# Shaping a nanobody against an HPt domain

The target was an HPt domain-containing protein from a Crocinitomicaceae bacterium, and the sequence used may represent just one domain.

Target sequence: MMQGNTSLVDDLVVHFVNHTPQLIDRFEVSLNAGDWNALFGATQRLMSSFRLLQQTEAIDLLNALNEQQVQIMTVTERSQLCQQLRVAVEEFA

The binder was a 113-residue nanobody, numbered sequentially rather than by an antibody scheme.

Starting sequence: QVQLQESGGGLVQPGGSLRLSCAASGTLSRSNFHGWYRQAPGKERELVASILPANFLVYAESVEGRFTISRDNVKNTLYLQMNSLKPEDTAMYYCRDRNTNSWGQGTQVTVSS

Computed backbone of the complex, before any changes:
């Protein structure tokens, strides 16, 4: 039961802030493996979380990725992309 | 097919600045997936800076804060502004269109006192 001043919206936001790092980890594994089908699924789950967190830049970045671009990303590009996603979550912590 | 032509390289003293340009032909101008690479003598070609989709900019750690990648969509030209140049920035610099996997011929940058 919710007690004190916590709202249902606040509880959902806290849940997504706490859960989203695990989604980023799964995204990173799929990205580094070059597994487009797994990456697409991980991307969709991340976009749902970032929509709740109103992280428009993260959504735009994720929505723009395609298979050809992912296949030629360097290690540096993959690492900096994943770090950007983590920074976007940290804005709520 | 797309052709890329780099220019703007040269000899410069440490601490100096150069601006590299990469002119593209054809229909390349609609691409948002570009990069600058460099290759120093005896070393492998490495990423310097790139533009990923949604205008997400990536920089190699060794150039972050000193170099700025940009694009002029009207002129169909990719730029690399290089400030605070160091001798270790000496290399042949190449632009690349990642959508067509096309490379330019390169422009030499030499930083020497």
């Amino acid at each position: 039961m919710m007690q004190g001043n916590t709202s249902l919206v606040d509880d959902l936001v806290v849940h997504f802030v706490n859960h989203t790092p695990q989604l980023i980890d799964r995204f990173e594994v799929s990205l580094n493996a070059g597994d487009w089908n797994a990456l697409f699924g991980a991307t969709q789950r991340l976009m749902s979380s970032f929509r709740l967190l109103q992280q428009t830049e993260a959504i735009d970045l994720l929505n723009a990725l395609n298979e050809q671009q992912v296949q030629i990303m360097t290690v540096t590009e993959r690492s900096q992309l994943c770090q950007q996603l983590r920074v976007a979550v940290e804005e709520f912590a | 097919q797309v052709q890329l032509q780099e220019s703007g390289g040269g000899l410069v003293q440490p601490g100096g600045s150069l601006r590299l340009s990469c002119a593209a032909s054809g229909t390349l101008s609609r691409s948002n997936f570009h990069g600058w690479y460099r290759q120093a003598p005896g070393k492998e070609r490495e990423l310097v800076a790139s533009i990923l989709p949604a205008n997400f900019l990536v920089y190699a750690e060794s150039v972050e804060g000193r170099f700025t990648i940009s694009r002029d969509n009207v002129k169909n030209t990719l730029y690399l502004q290089m400030n605070s140049l160091k001798p270790e920035d000496t290399a042949m610099y190449y632009c690349r269109d990642r959508n067509t996997n096309s490379w330019g011929q390169g422009t030499q940058v030499t930083v020497s006192s």

The site was a mostly helical surface running from Glu57 to Gln84 of the target. It mixed hydrophobic side chains, such as Leu61 and Ile72, with polar ones, such as Glu77 and Gln80. All structures, and all judgments of whether binding rose, fell or held, came from computation rather than measurement. Each candidate was built on the best design so far, called the reference, and compared with it.

## Candidate 1: Phe33Leu

The binder's Phe33, in CDR1, lay against the target's Gln69 and Ile72. With leucine there, the design ranked higher and became the reference. Leu33 made no lasting target contact, and the binder's Arg98 lost its hydrogen bond to the Ile72 backbone. The contacts did not explain the gain, though the ring may have been an awkward fit.

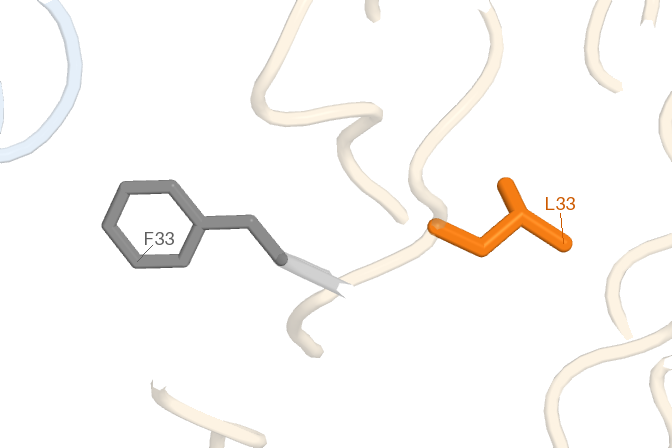
Phe33Leu, with the old binder overlaid on the new pose, old side chain gray and new orange; target residues, blue in these close-ups, are too distant to appear. These views use one predicted model apiece and draw its polar contacts as dashes; the text follows the consensus of the predictions, so the two can differ.

## Candidate 2: Leu57Thr

The binder's Leu57, in CDR2, only grazed the target's Gln80. Threonine was predicted to diminish binding and was not kept. It grazed Gln80 too, so any cost may have come from the loop's shape.

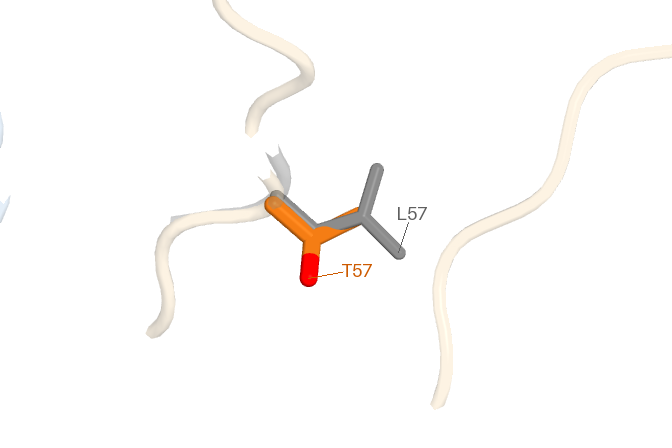
Leu57Thr, with no target residue near enough to draw.

## Candidate 3: Leu52Ile, Arg98Tyr and Thr100Ser

The binder's Leu52, in CDR2, rested on the target's Met73 and Glu77. In CDR3, Arg98 met Gln69 and Ile72, while Thr100 had no steady partner. The modelled interface deteriorated, and the reference stood.

Ile52 shifted to Leu81, which the binder's Phe56 stopped touching. Tyr98 contacted Ile72 and hydrogen-bonded to Glu77, while Ser100 brushed Gln68. This candidate alone could not show which mutation was responsible.

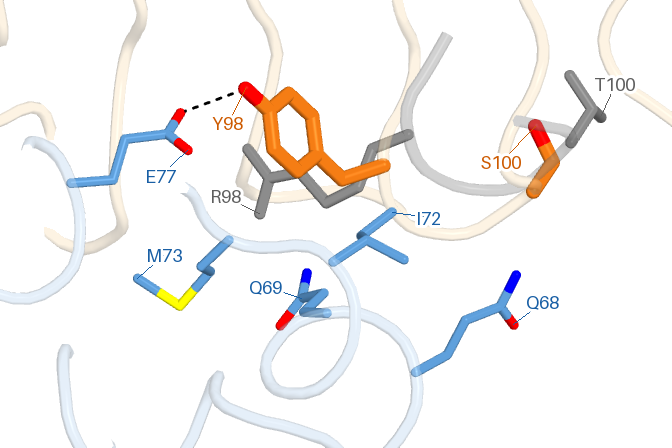
Arg98Tyr and Thr100Ser near the target's Gln68, Gln69, Ile72, Met73 and Glu77.

## Candidate 4: Phe56Tyr, Tyr59Phe and Arg96Tyr

In CDR2, Phe56 nestled among the target's Leu61, Gln80, Leu81 and Gln84, and the Tyr59 backbone hydrogen-bonded to Gln80. Arg96, in CDR3, skimmed Ile72. The combination ranked far lower and was dropped. No reliable pose emerged, leaving the cause open.

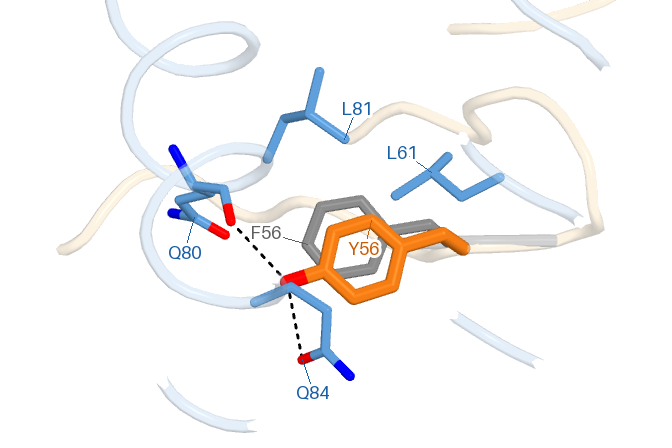
Phe56Tyr beside the target's Leu61, Gln80, Leu81 and Gln84.

## Candidate 5: Leu52Ile

This mutation changed only the branching of the binder side chain that touched Met73 and Glu77. It was predicted to be deleterious, so leucine stayed. Ile52 kept Glu77 but traded Met73 for Leu81, and Phe56 again lost Leu81. Branching nearer the backbone probably disturbed the packing, which may also have contributed to candidate 3's result.

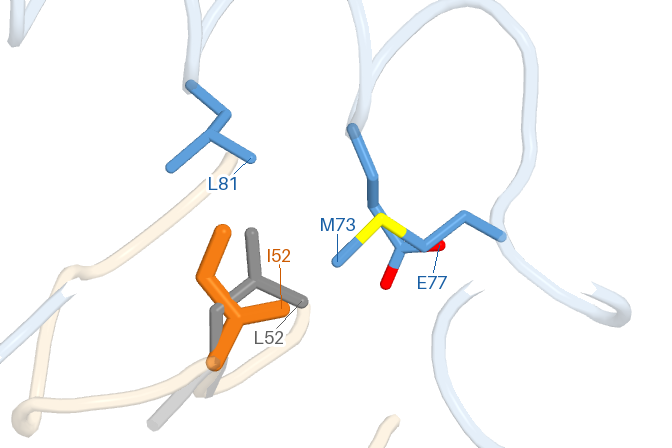
Leu52Ile with the target's Met73, Glu77 and Leu81.

## Candidate 6: Pro53Ile, Ala54Gly and Asn99Lys

In CDR2, Pro53 sat on the target's Ala64, and Ala54 on Asp60 and Leu61. The backbone of Asn99, in CDR3, hydrogen-bonded to Gln68. These mutations were expected to hurt badly and were discarded. The complex could not be modelled with confidence. Removing a proline and adding a glycine may have loosened CDR2, although neither was tested alone.

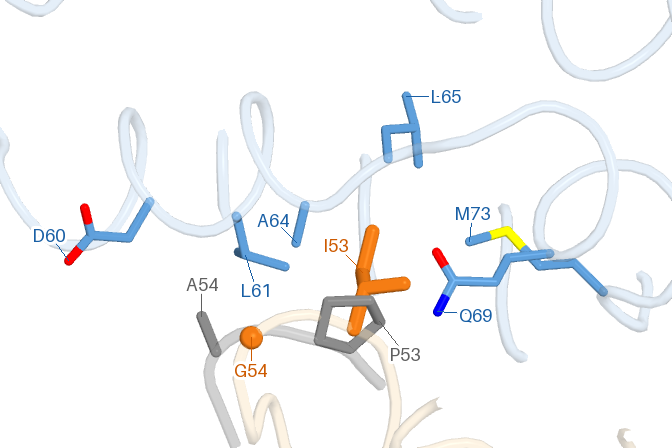
Pro53Ile and Ala54Gly near the target's Asp60, Leu61 and Ala64.

## Candidate 7: Leu52Arg, Ala54Glu and Arg98Asn

The binder's Leu52 had covered Met73 and Glu77, Ala54 had met Asp60 and Leu61, and Arg98 had reached Gln69 and Ile72. The candidate ranked far below the reference and lacked a dependable pose. Possible causes included burying arginine's charge and placing glutamate beside the acidic Asp60.

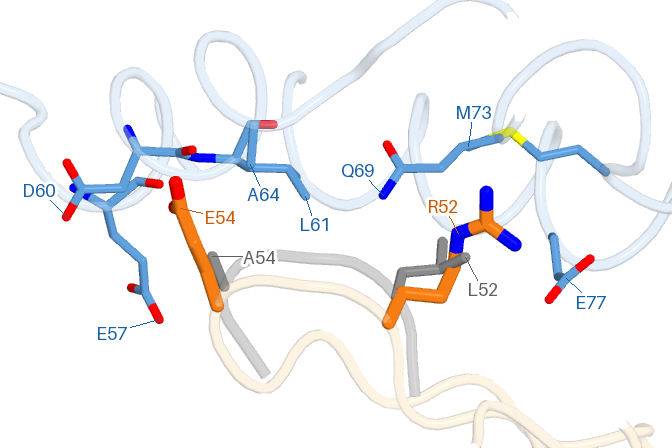
Leu52Arg and Ala54Glu, overlaid on the earlier pose, near the target's Asp60, Leu61, Met73 and Glu77.

## Candidate 8: Phe56Tyr

Here the sole change was a hydroxyl on the binder ring lying among Leu61, Gln80, Leu81 and Gln84. It was predicted to diminish binding sharply and was rejected. No trustworthy pose remained. The partly hydrophobic niche perhaps could not accommodate the longer, more polar side chain, which could by itself account for candidate 4.

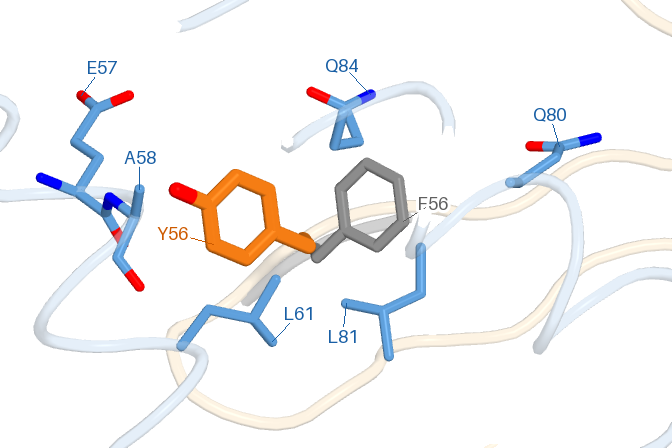
Phe56Tyr among target residues including Leu61, Gln80, Leu81 and Gln84.

## Candidate 9: Leu57Trp, Val58Leu and Tyr59Asp

All along this stretch of CDR2, the binder met the target's Gln80: Leu57 lightly, Val58 by packing and Tyr59 through its backbone. Val58 also touched Thr76 and Glu77. The modelled interface deteriorated severely, and nothing was retained. With the pose uncertain, added bulk and new charge were both plausible causes.

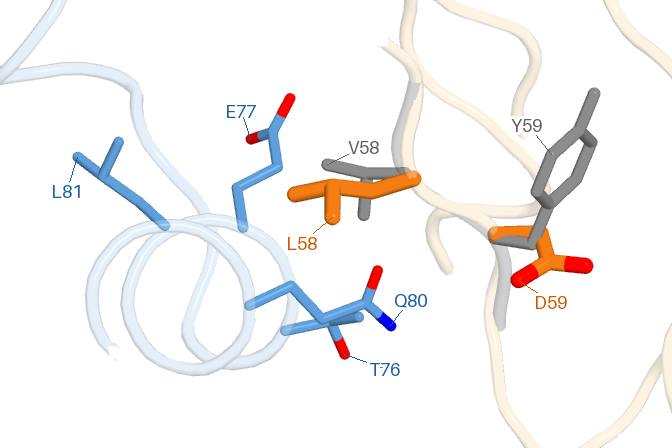
Val58Leu and Tyr59Asp, overlaid on the earlier pose, by the target's Thr76, Glu77, Gln80 and Leu81.

## Candidate 10: Phe56Pro

Proline replaced the binder ring that bridged the target's Leu61 and Leu81 and the nearby glutamines. This design ranked much lower and was set aside, having no convincing pose. Proline probably could not fill the space and may have distorted the backbone.

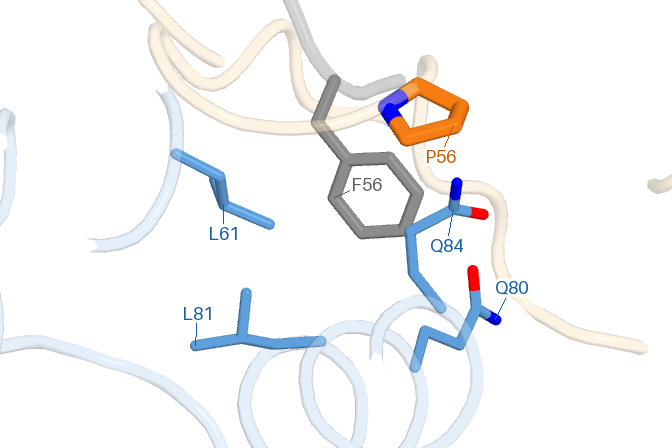
Phe56Pro, overlaid on the earlier pose, with the target's Leu61, Gln80, Leu81 and Gln84.

## Candidate 11: Phe56Asn

The same ring, with its contacts to Leu61, Gln80, Leu81 and Gln84, gave way to a small amide. The predicted effect was strongly deleterious, so phenylalanine remained. The binder's placement became uncertain, presumably because asparagine offered the leucines little nonpolar surface.

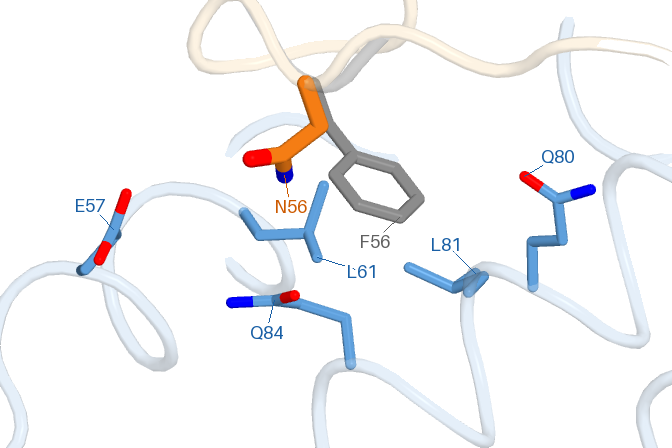
Phe56Asn, overlaid on the earlier pose, near the target's Glu57, Leu61, Gln80, Leu81 and Gln84.

## Candidate 12: Tyr59Phe

The binder's Tyr59 held the target's Gln80 by a backbone hydrogen bond. Removing its hydroxyl was predicted to be neutral, and the reference was unchanged. Phe59 kept the bond, as one would expect of an interaction made by the main chain.

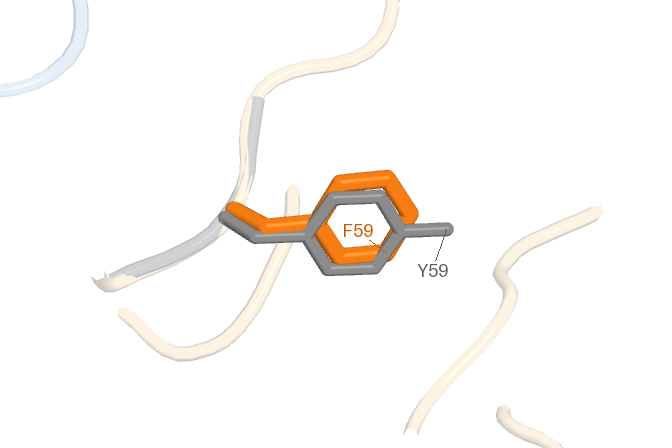
Tyr59Phe, with no target residue close enough to show.

## Candidate 13: Ser50Asn, Phe56Leu and Arg98Lys

Ser50, in CDR2, hydrogen-bonded to the target's Glu77. Phe56 occupied its niche by Leu61, and Arg98 lay on Gln69 and Ile72. Though fairly conservative, the set was expected to hurt greatly and was not adopted. No pose was credible. A disrupted serine bond or an underfilled niche could each have contributed.

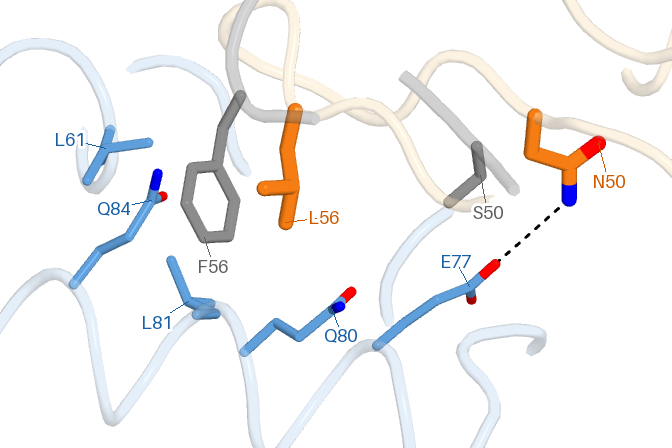
Phe56Leu and Ser50Asn with the target's Leu61, Glu77, Gln80, Leu81 and Gln84.

## Candidate 14: Asn32Gln, Ser50Pro and Phe56Leu

Asn32, in CDR1, just reached the target's Gln69, while Ser50 bonded to Glu77 and Phe56 lay by Leu61 and Leu81. This candidate fell far down the ranking and was abandoned without a reliable pose. Proline could not supply serine's hydrogen bond, but that loss could not be separated from the other changes.

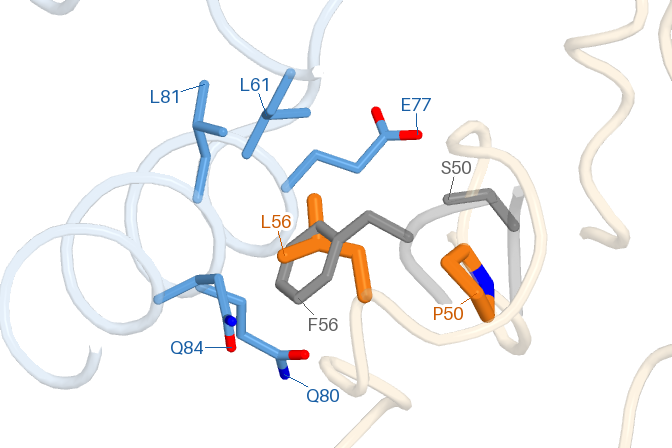
Phe56Leu and Ser50Pro, overlaid on the earlier pose, near the target's Leu61, Glu77, Gln80, Leu81 and Gln84.

## Candidate 15: Val58His

The binder's Val58 fitted against the target's Thr76, Glu77 and Gln80. Histidine was predicted to diminish binding greatly, and valine stayed. The model gave no firm pose. Although those neighbours were polar, the spot apparently suited a compact side chain, a reading also consistent with leucine in candidate 9.

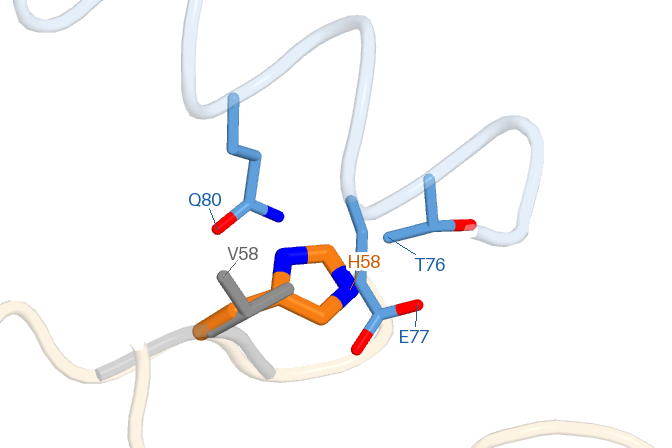
Val58His, overlaid on the earlier pose, beside the target's Thr76, Glu77 and Gln80.

## Candidate 16: His34Tyr, Pro53Thr and Asn99Tyr

His34, in CDR1, brushed the target's Glu77, Pro53 touched Ala64, and the Asn99 backbone bonded to Gln68. The modelled interface deteriorated markedly, so the reference held. The pose was too uncertain to interpret, though losing Pro53, as in candidate 6, may have mattered.

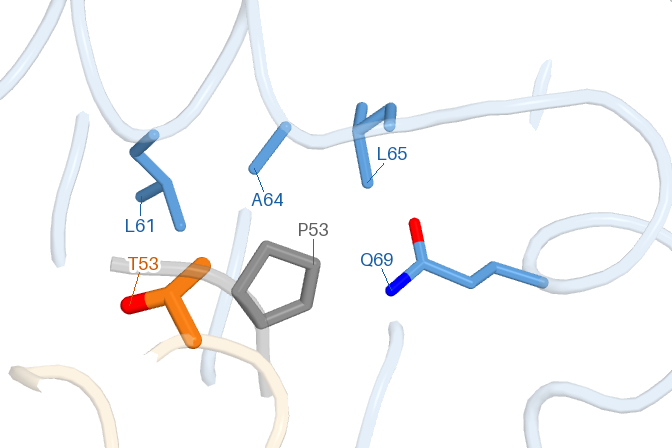
Pro53Thr near the target's Leu61, Ala64, Leu65 and Gln69.

## Candidate 17: Leu33Met, Arg98Tyr and Asn99Lys

The binder's Leu33 had no stable target contact, Arg98 leaned on Gln69 and Ile72, and Asn99 made its backbone bond to Gln68. Together the mutations were predicted to boost binding substantially, and this became the reference.

Met33 reached the target's Gln69 and Met73. Tyr98 lay against Ile72 and Glu77 and hydrogen-bonded to the latter, while Lys99 only grazed Gln68. Elsewhere, the framework's Tyr37 gained Thr74, Leu52 moved from Met73 and Glu77 to Leu81, and Phe56 exchanged Gln80 for Glu57.

Flexible methionine and tyrosine may have worked together, covering the surface that Leu52 vacated. No single mutation could be credited, and both Arg98Tyr and Asn99Lys had appeared in lower-ranking combinations.

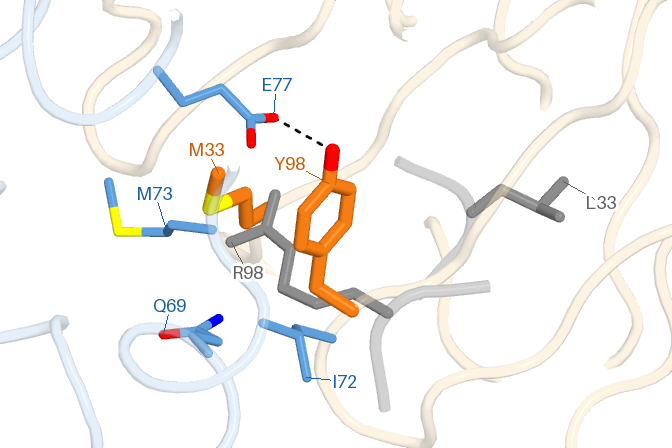
Arg98Tyr and Leu33Met with the target's Gln69, Ile72, Met73 and Glu77.

## Candidate 18: Phe56Tyr

In the new reference, the binder's Phe56 contacted Glu57, Leu61 and Gln84. Tyrosine ranked far lower and was not kept. It hydrogen-bonded to Gln80 and packed against Gln80 and Gln84, but left Glu57 and Leu61. The binder's Leu57 also lost a backbone hydrogen bond to Gln84. The hydroxyl seemed to find a polar partner at the expense of more valuable interactions.

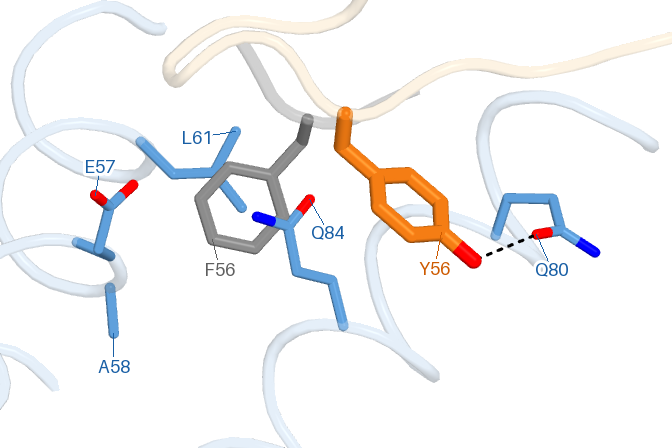
Phe56Tyr among the target's Glu57, Ala58, Leu61, Gln80 and Gln84.

## The resulting design

Candidate 17 was the best overall, carrying Phe33Met, Arg98Tyr and Asn99Lys relative to the start. It ranked far higher than the starting design, and its interface was predicted with confidence.

Final sequence: QVQLQESGGGLVQPGGSLRLSCAASGTLSRSNMHGWYRQAPGKERELVASILPANFLVYAESVEGRFTISRDNVKNTLYLQMNSLKPEDTAMYYCRDYKTNSWGQGTQVTVSS

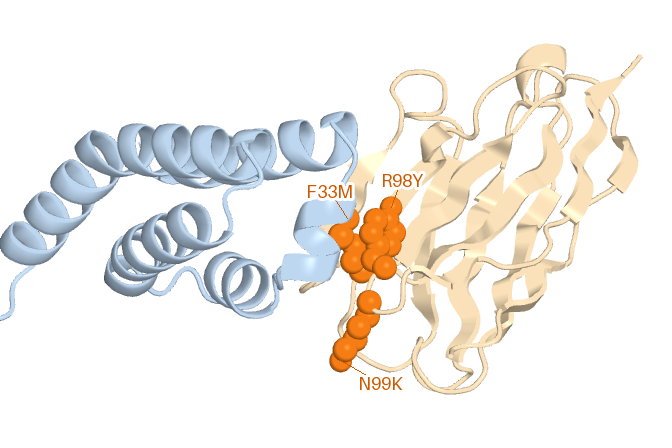
The final complex, with the target pale blue, the binder pale orange and side chains that differ from the start as orange spheres.

## What this target wants from a binder

The predictions favored a CDR2 that kept its shape and nonpolar packing. The clearest preference was phenylalanine at binder position 56, against the target's Leu61 and Gln84; tyrosine, proline and asparagine were each strongly disfavored. Compact Val58 suited Thr76, Glu77 and Gln80 far better than histidine, and leucine outranked isoleucine at 52.

Binder positions 57 and 59 made backbone hydrogen bonds to Gln84 and Gln80. Position 59 tolerated phenylalanine, whereas threonine at 57 was disfavored. Small Ser50, bonded to Glu77, and the Pro53 and Ala54 pair beside Leu61 looked worth preserving, though they were changed only in combinations.

Around the target's Gln69, Ile72, Met73 and Glu77, the predictions favored flexible, hydrophobic Met33 and aromatic, hydrogen-bonding Tyr98, as a set with Lys99. They argued against returning to phenylalanine at 33 and, most strongly, against adding polar groups at 56 or 58.